# Changing a minibinder against the bacterial acyl-coenzyme A thioesterase THEM4

Target sequence: MVYEGQCFACGAKNPIGLKLKFEFEGESYVARFTPKPEHQGYDNITHGGILSTLLDEAMAKLVWAKGINAVTGTLNIRFRRPALVGEELTVSGCITGKAHRIIDCRAEIKNPAGKIVAEADGRMVKI

Starting binder: MSREELLRESNRPIVAAAAAEAAKEWDKNGGKETEVTIEIDPDDLNPETAKKAQEAFLKALKG

Backbone model:
Amino acid sequence: MVYEGQCFACGAKNPIGLKLKFEFEGESYVARFTPKPEHQGYDNITHGGILSTLLDEAMAKLVWAKGINAVTGTLNIRFRRPALVGEELTVSGCITGKAHRIIDCRAEIKNPAGKIVAEADGRMVKI
Amino acid sequence: MSREELLRESNRPIVAAAAAEAAKEWDKNGGKETEVTIEIDPDDLNPETAKKAQEAFLKALKG
Repeated sequence: MVYEGQCFACGAKNPIGLKLKFEFEGESYVARFTPKPEHQGYDNITHGGILSTLLDEAMAKLVWAKGINAVTGTLNIRFRRPALVGEELTVSGCITGKAHRIIDCRAEIKNPAGKIVAEADGRMVKI
Repeated sequence: MSREELLRESNRPIVAAAAAEAAKEWDKNGGKETEVTIEIDPDDLNPETAKKAQEAFLKALKG
């Protein structure tokens, strides 16, 4: 498969990929990620695209882990404060609601001090 | 691969590229709080669009 294993966020075969590993901690789906210099935009600050990828993965992979075939249809992201290279981030997602073909999810990224770096609400659409 | 697997795999880079593009203002402002919204057209979920999206995403990270 042309794209299989090449996913930037979790694909094992992508040599520059993030290789995120999520596990359930109760009802939350959690991964740890420490930004490297190549993930920064400038000034040691993690690129918004990296943060967005973490948030979307926490929701998309969660619904897939629950056996639900859905894709991200809408994503609302709030960036609150910078995440520095070298800071271990905690990325988590949870399901907040289900109706018809929509699974509502929420995700957040916390820095080591427990402060929200970024957070998102996602609408996953069953396929 | 199944149709569902194709759609799921195509979705990942398309969302990533759209979100990285939307985040450019936050990247420029050095951490000033910013809110963005991304909507994905289900008609875009195919391998060719996904490949282009991943290329665009990686380019956006560099500059």

All structures and binding effects here are computed, and none has been tested experimentally.

## Round 1: Asp27Ser + Glu35Lys

Binder Asp27, in helix 1, hydrogen-bonds to target His47 and Gly48, while Glu35, on the strand, touches target Asn76 and Arg78. What happens when both acids go?

Prediction: The complex is strongly destabilized. Ser27 keeps only the Gly48 bond, and Lys35 puts a positive charge beside Arg78, probably adding repulsion.

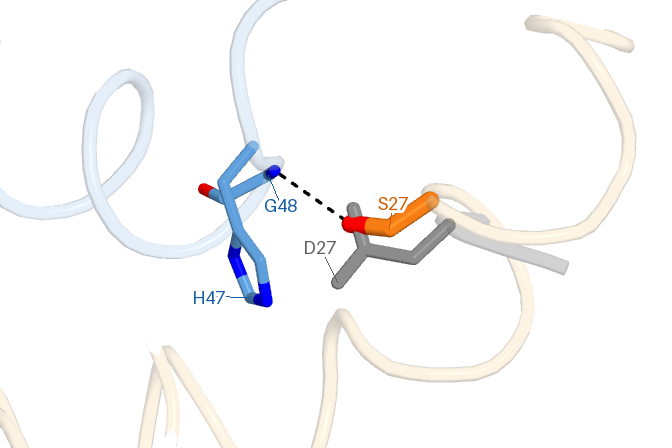
Asp27Ser beside target His47 and Gly48, with the old side chain gray, the new one orange and the target blue. Throughout, dashed lines are the polar contacts of just the one model drawn; only those that persist from model to model count as bonds in the text.

## Round 2: Glu9Lys + Phe57Thr

Binder Glu9 grazes the target's N-terminus, and Phe57, in helix 2, rests on target Phe8 and Gly49. How does this pair fare?

Prediction: Binding becomes far less likely. Lys9 reaches target Met1, but Thr57 has no steady partner. Lost aromatic packing is a plausible cause.

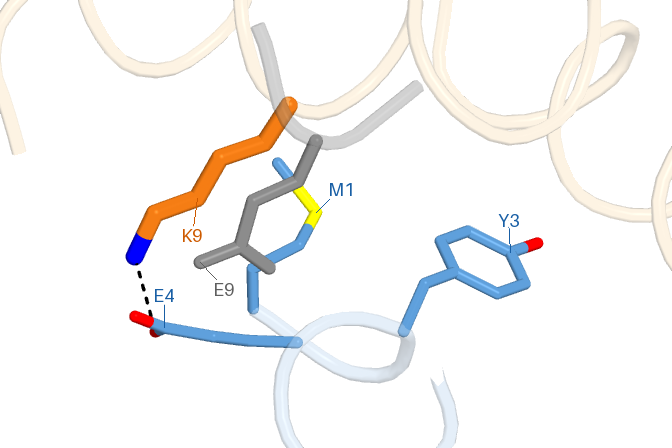
Glu9Lys with target Met1, Tyr3 and Glu4.

## Round 3: Trp26Tyr + Gln54Tyr

In helix 1, binder Trp26 lies against target Ile45, Gly48, Leu51, Phe79 and Pro82. In helix 2, Gln54 skims target Phe8 and Asn14. Do tyrosines suit these sites?

Prediction: The pair stabilizes the modeled complex, and this design becomes the incumbent. Tyr26 keeps Gly48, Leu51 and Phe79 and hydrogen-bonds to the target's Arg81 backbone. Tyr54 packs against Phe8 and bonds to Asn14. Either ring, with its polar tip, could be responsible.

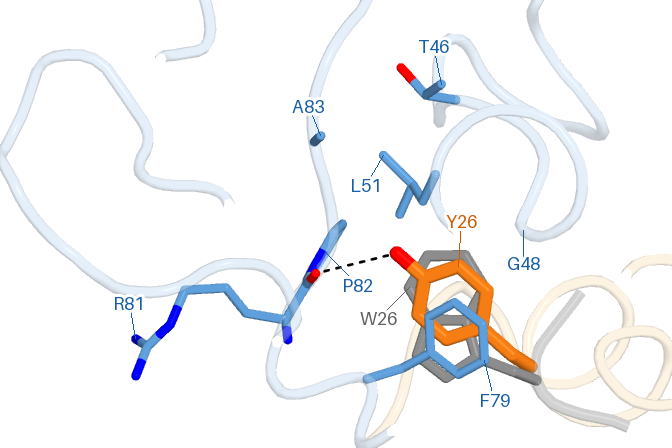
Trp26Tyr among target Gly48, Leu51, Phe79 and Arg81.

## Round 4: Arg12Ala + Leu61Gln

Binder Arg12, in helix 1, forms salt bridges with target Asp56 and Glu57. Leu61, in helix 2, nestles against target Phe8, His47, Gly49 and Ile50. Can alanine and glutamine stand in?

Prediction: By the model, this design is much less likely to bind than the incumbent. Ala12 cannot bridge the acids, and polar Gln61 loses Phe8 and Gly49. Both losses may matter.

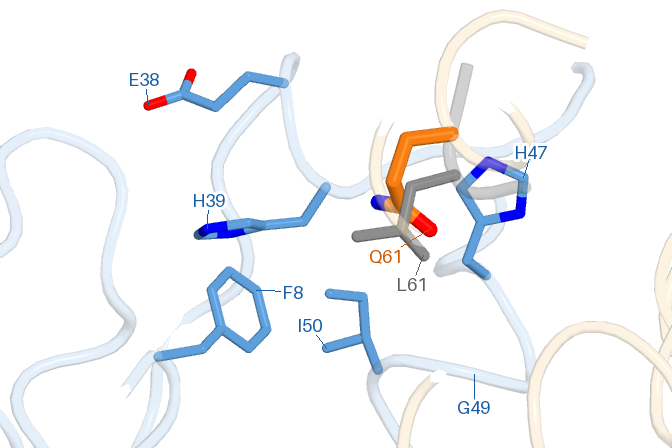
Leu61Gln near target Phe8, His47, Gly49 and Ile50.

## Round 5: Asn11Ser + Arg12Asn

Next to the bridging Arg12, binder Asn11 touches target Val71 and hydrogen-bonds to the Thr72 backbone. What do shorter polar residues do here?

Prediction: They destabilize the complex. Ser11 keeps only Val71, and Asn12 makes no salt bridge, suggesting that polarity cannot replace reach and charge.

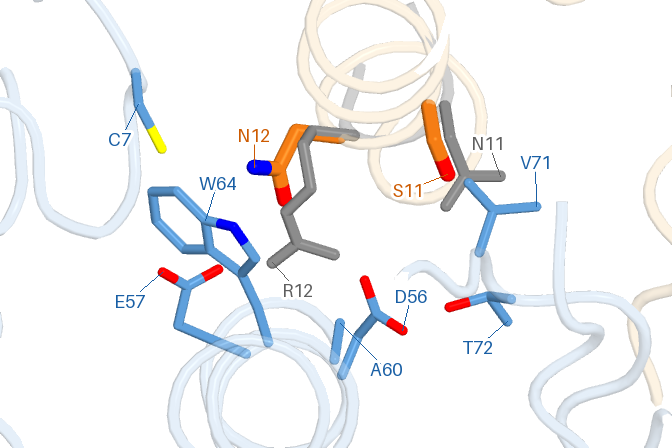
Asn11Ser and Arg12Asn with target Asp56, Glu57, Val71 and Thr72.

## Round 6: Pro13Met + Phe57Trp

Binder Pro13, in helix 1, meets target Tyr3, and Phe57 sits on target Phe8. Are larger side chains welcome?

Prediction: The model makes binding less likely. Met13 loses Tyr3, while Trp57 trades Phe8 for target His47 and Gly49. The bigger ring may fit the Phe8 patch poorly.

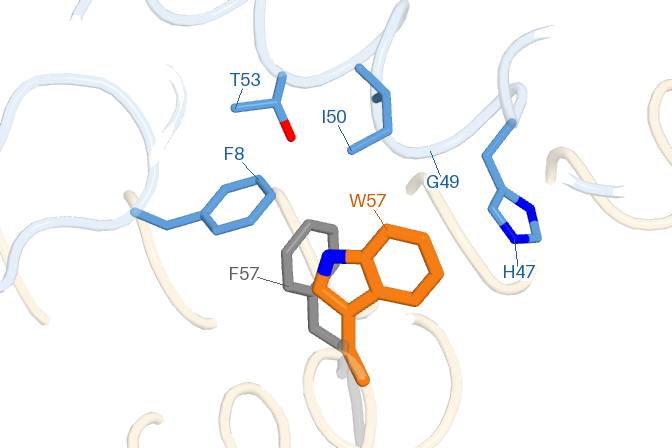
Phe57Trp with target Phe8, His47 and Gly49.

## Round 7: Gly31Ser + Leu45Pro

Both are binder loop residues: Gly31 brushes target Ile45 and Pro82, and Leu45 leans on target Val71. What follows from stiffening the loops?

Prediction: The complex is greatly destabilized. Ser31 gains packing against Ile45, but Pro45 leaves Val71, and binder Tyr26 loses its backbone partner on the target. Altered loop shapes may contribute.

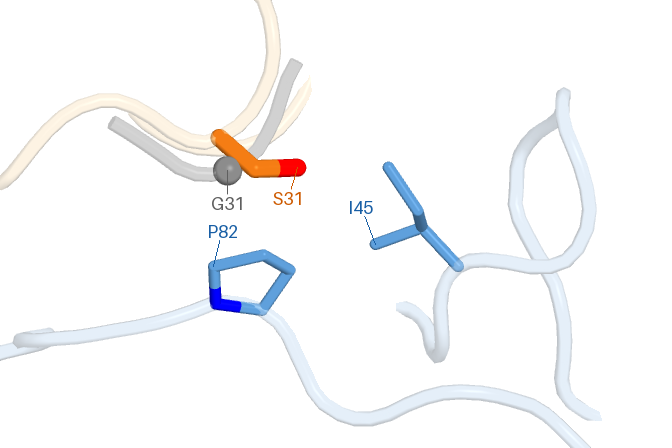
Gly31Ser beside target Ile45 and Pro82.

## Round 8: Asp27Gly + Ile40Gly

Binder Asp27 bonds to target His47 and Gly48, and Ile40 pairs its backbone with target Gly73. Are their side chains needed?

Prediction: Without them, binding is far less likely. Gly27 loses both bonds. Gly40 still pairs, though glycine's flexibility could weaken the strand.

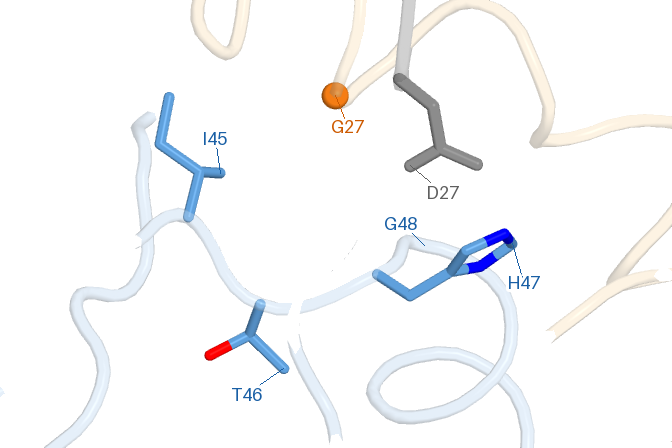
Asp27Gly with target His47 and Gly48.

## Round 9: Glu4Met + Tyr54Met

Early in helix 1, binder Glu4 touches target Asn69 and Ile127, while Tyr54 engages target Phe8 and Asn14. What do two methionines bring?

Prediction: Stability is about the same, and the incumbent stays. Met4 keeps both neighbors, whereas Met54 only grazes Phe8. Tyr54's hydrogen bond appears dispensable, unless Met4 compensates.

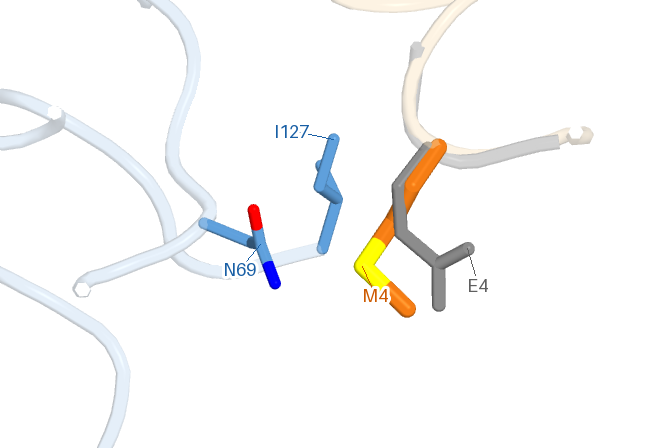
Glu4Met with target Asn69 and Ile127.

## Round 10: Leu45Asn + Leu61Phe

Binder Leu45 covers target Val71, and Leu61 fills the patch around target Phe8 and Ile50. Can an amide and a ring take their places?

Prediction: The complex is heavily destabilized. Asn45 loses Val71, and Phe61 loses target Phe8 and Gly49. Position 61 may need leucine's shape as well as its hydrophobicity.

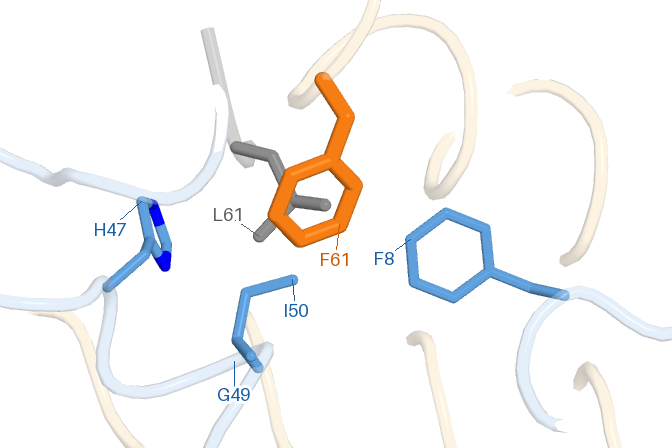
Leu61Phe among target Phe8, His47, Gly49 and Ile50.

## Round 11: Ala19Ser + Glu33Gln

Binder Ala19, in helix 1, lightly touches target Ser52 and Ile77. Loop residue Glu33 forms a salt bridge with target Arg80. How much do such similar replacements matter?

Prediction: Binding is much less likely, by the model. The binder shifts, losing both the Arg80 bridge and the one from its Arg12 to target Asp56. Neutralizing Glu33 may remove an anchor, though Ser19 could also be responsible.

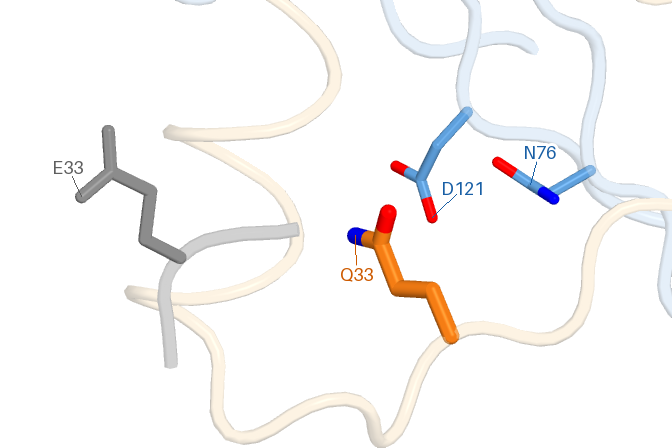
Glu33Gln near target Asn76 and Asp121, with the old binder laid onto the new pose.

## Round 12: Ala19Met + Tyr54Met

Binder Ala19 hardly meets the target, while Tyr54 contacts target Phe8 and Asn14. How does methionine do at both?

Prediction: The pair destabilizes the complex. Met19 reaches target Ser52, Asp56, Leu75 and Ile77, but binder Val15 loses Asp56 and Met54 has no steady contact. Since Tyr54Met was tolerated in round 9, crowding by Met19 is the likelier cause.

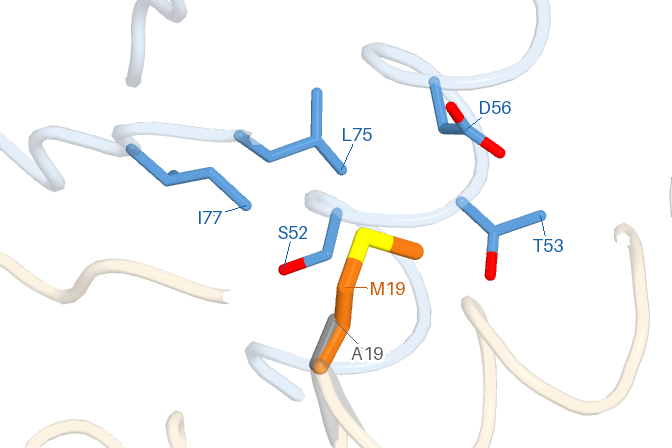
Ala19Met among target Ser52, Asp56, Leu75 and Ile77.

## Round 13: Arg12Tyr + Val36Met

Binder Arg12 bridges the target's two acids, and strand residue Val36 pairs with and packs against target Ile77. Can added hydrophobic surface substitute for charge?

Prediction: The design is far less likely to bind. Met36 keeps the pairing and adds target Phe79, but Tyr12 only skims the acids. The missing salt bridges probably dominate.

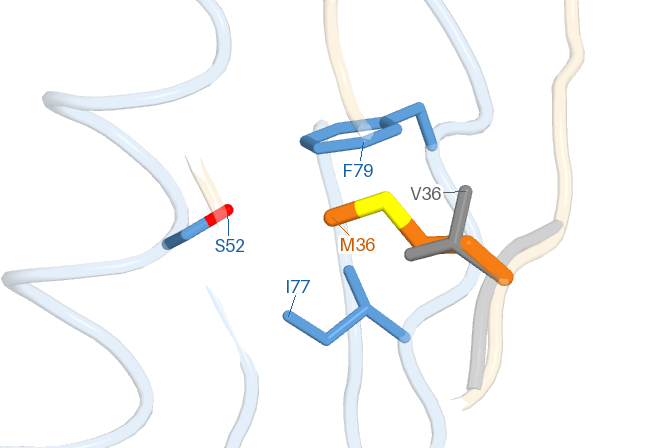
Val36Met with target Ser52, Ile77 and Phe79.

## Round 14: Arg12Gln + Lys32Leu

Binder Arg12 holds target Asp56 and Glu57, while loop residue Lys32 just brushes target Phe79. What if both lose their charge?

Prediction: The complex is destabilized. Gln12 settles against target Cys7, and Leu32 finds no partner. Every replacement of Arg12 has forfeited the bridges, which points to its charge.

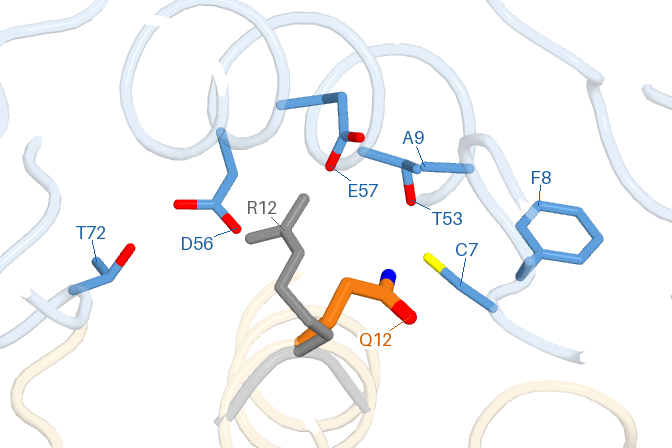
Arg12Gln near target Cys7, Asp56 and Glu57.

## Round 15: Leu7Asn + Leu61Tyr

Binder Leu7, in helix 1, rests on target Ile127, and Leu61 on the Phe8 patch. Do more polar residues fit?

Prediction: Binding becomes much less likely. Asn7 nearly lets go of Ile127. Tyr61 keeps target Phe8 and Ile50 and bonds to the Glu38 backbone, but leaves His47 and Gly49. All three substitutes for Leu61 lose Gly49, consistent with a shape preference.

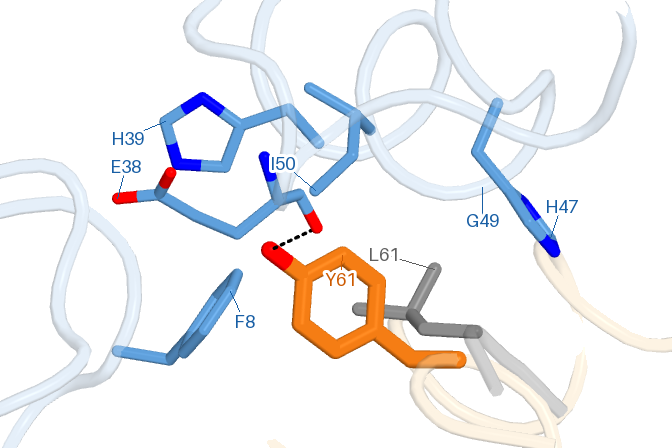
Leu61Tyr with target Phe8, Glu38, His47 and Ile50.

## Round 16: Glu4Leu + Glu9Arg

Binder Glu4 touches target Asn69 and Ile127, and Glu9 touches target Tyr3. Do these charges count?

Prediction: Binding is about as likely as for the incumbent, which remains. Leu4 and Arg9 keep the same neighbors, so neither site seems to need an acid.

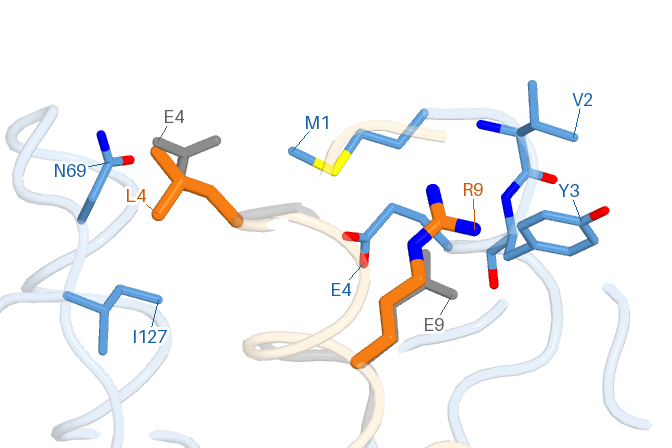
Glu4Leu and Glu9Arg with target Tyr3, Asn69 and Ile127.

## Round 17: Glu4Ala + Ile40Val

Binder Glu4 lies against target Asn69 and Ile127, and Ile40 pairs with target Gly73. What does trimming both do?

Prediction: Stability is essentially unchanged, and neither change is kept. Ala4 retains Asn69, and Val40 preserves the pairing, as might be expected of another strand-favoring residue.

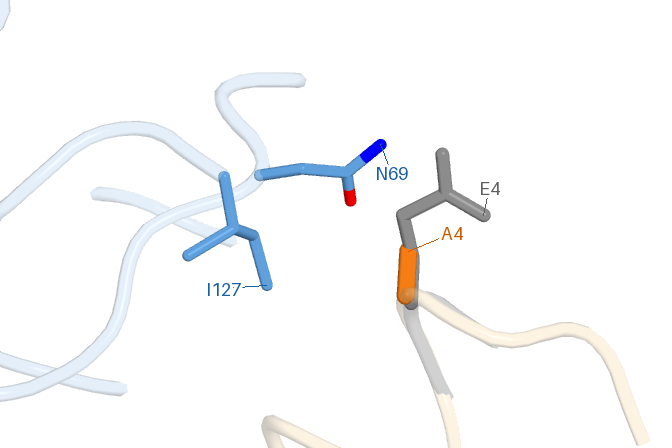
Glu4Ala with target Asn69 and Ile127.

## Round 18: Glu4Ala + Gly63Gln

Binder Glu4 contacts target Asn69 and Ile127, while the C-terminal Gly63 has no steady partner. What comes of shortening one and lengthening the other?

Prediction: By the model, this design is more likely to bind, and it becomes the incumbent. Ala4 barely meets its neighbors, and Gln63 only skims target Gln40 to Tyr42 and His47. Round 17 hints that Gln63 is the helpful change, but these faint contacts do not explain the gain.

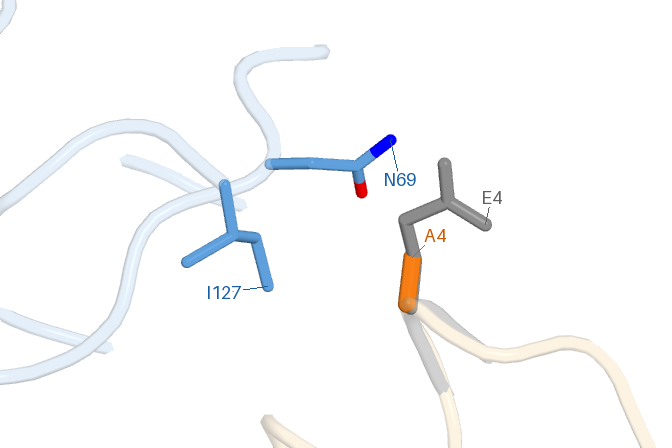
Glu4Ala beside target Asn69 and Ile127.

## What this target wants

The best design carries Glu4Ala + Trp26Tyr + Gln54Tyr + Gly63Gln and is predicted to form a more stable complex than the starting binder.

Final binder: MSRAELLRESNRPIVAAAAAEAAKEYDKNGGKETEVTIEIDPDDLNPETAKKAYEAFLKALKQ

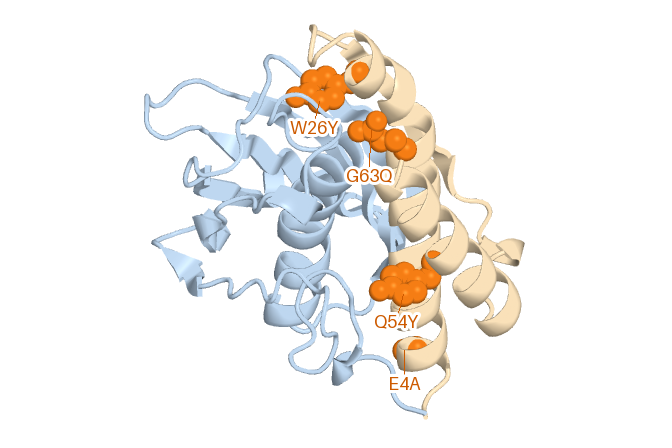
The final complex, with the target pale blue, the binder pale orange and the changed side chains as orange spheres.

Because the changes came in pairs, preferences at single positions are inferences. The predictions favor a binder strand, residues 34 to 40, paired with the target's Gly73 to Phe79, with isoleucine or valine at 40. They favor complementary charges: binder Arg12 against target Asp56 and Glu57, and binder Glu33 against target Arg80. Binder Asn11 and Asp27 supply hydrogen bonds to the target's backbone at Thr72 and Gly48.

For packing, the model favors binder Tyr26 against target Leu51 and Phe79, binder Phe57 and Leu61 around target Phe8, and leucines at binder positions 7 and 45. Binder positions 4, 9 and 54 appear more forgiving.

The predictions argue against neutralizing binder Arg12 or Glu33, placing a positive charge beside target Arg78, enlarging binder Ala19, or resizing binder Phe57 and Leu61. Extra contacts alone do not reliably raise the modeled chance of binding.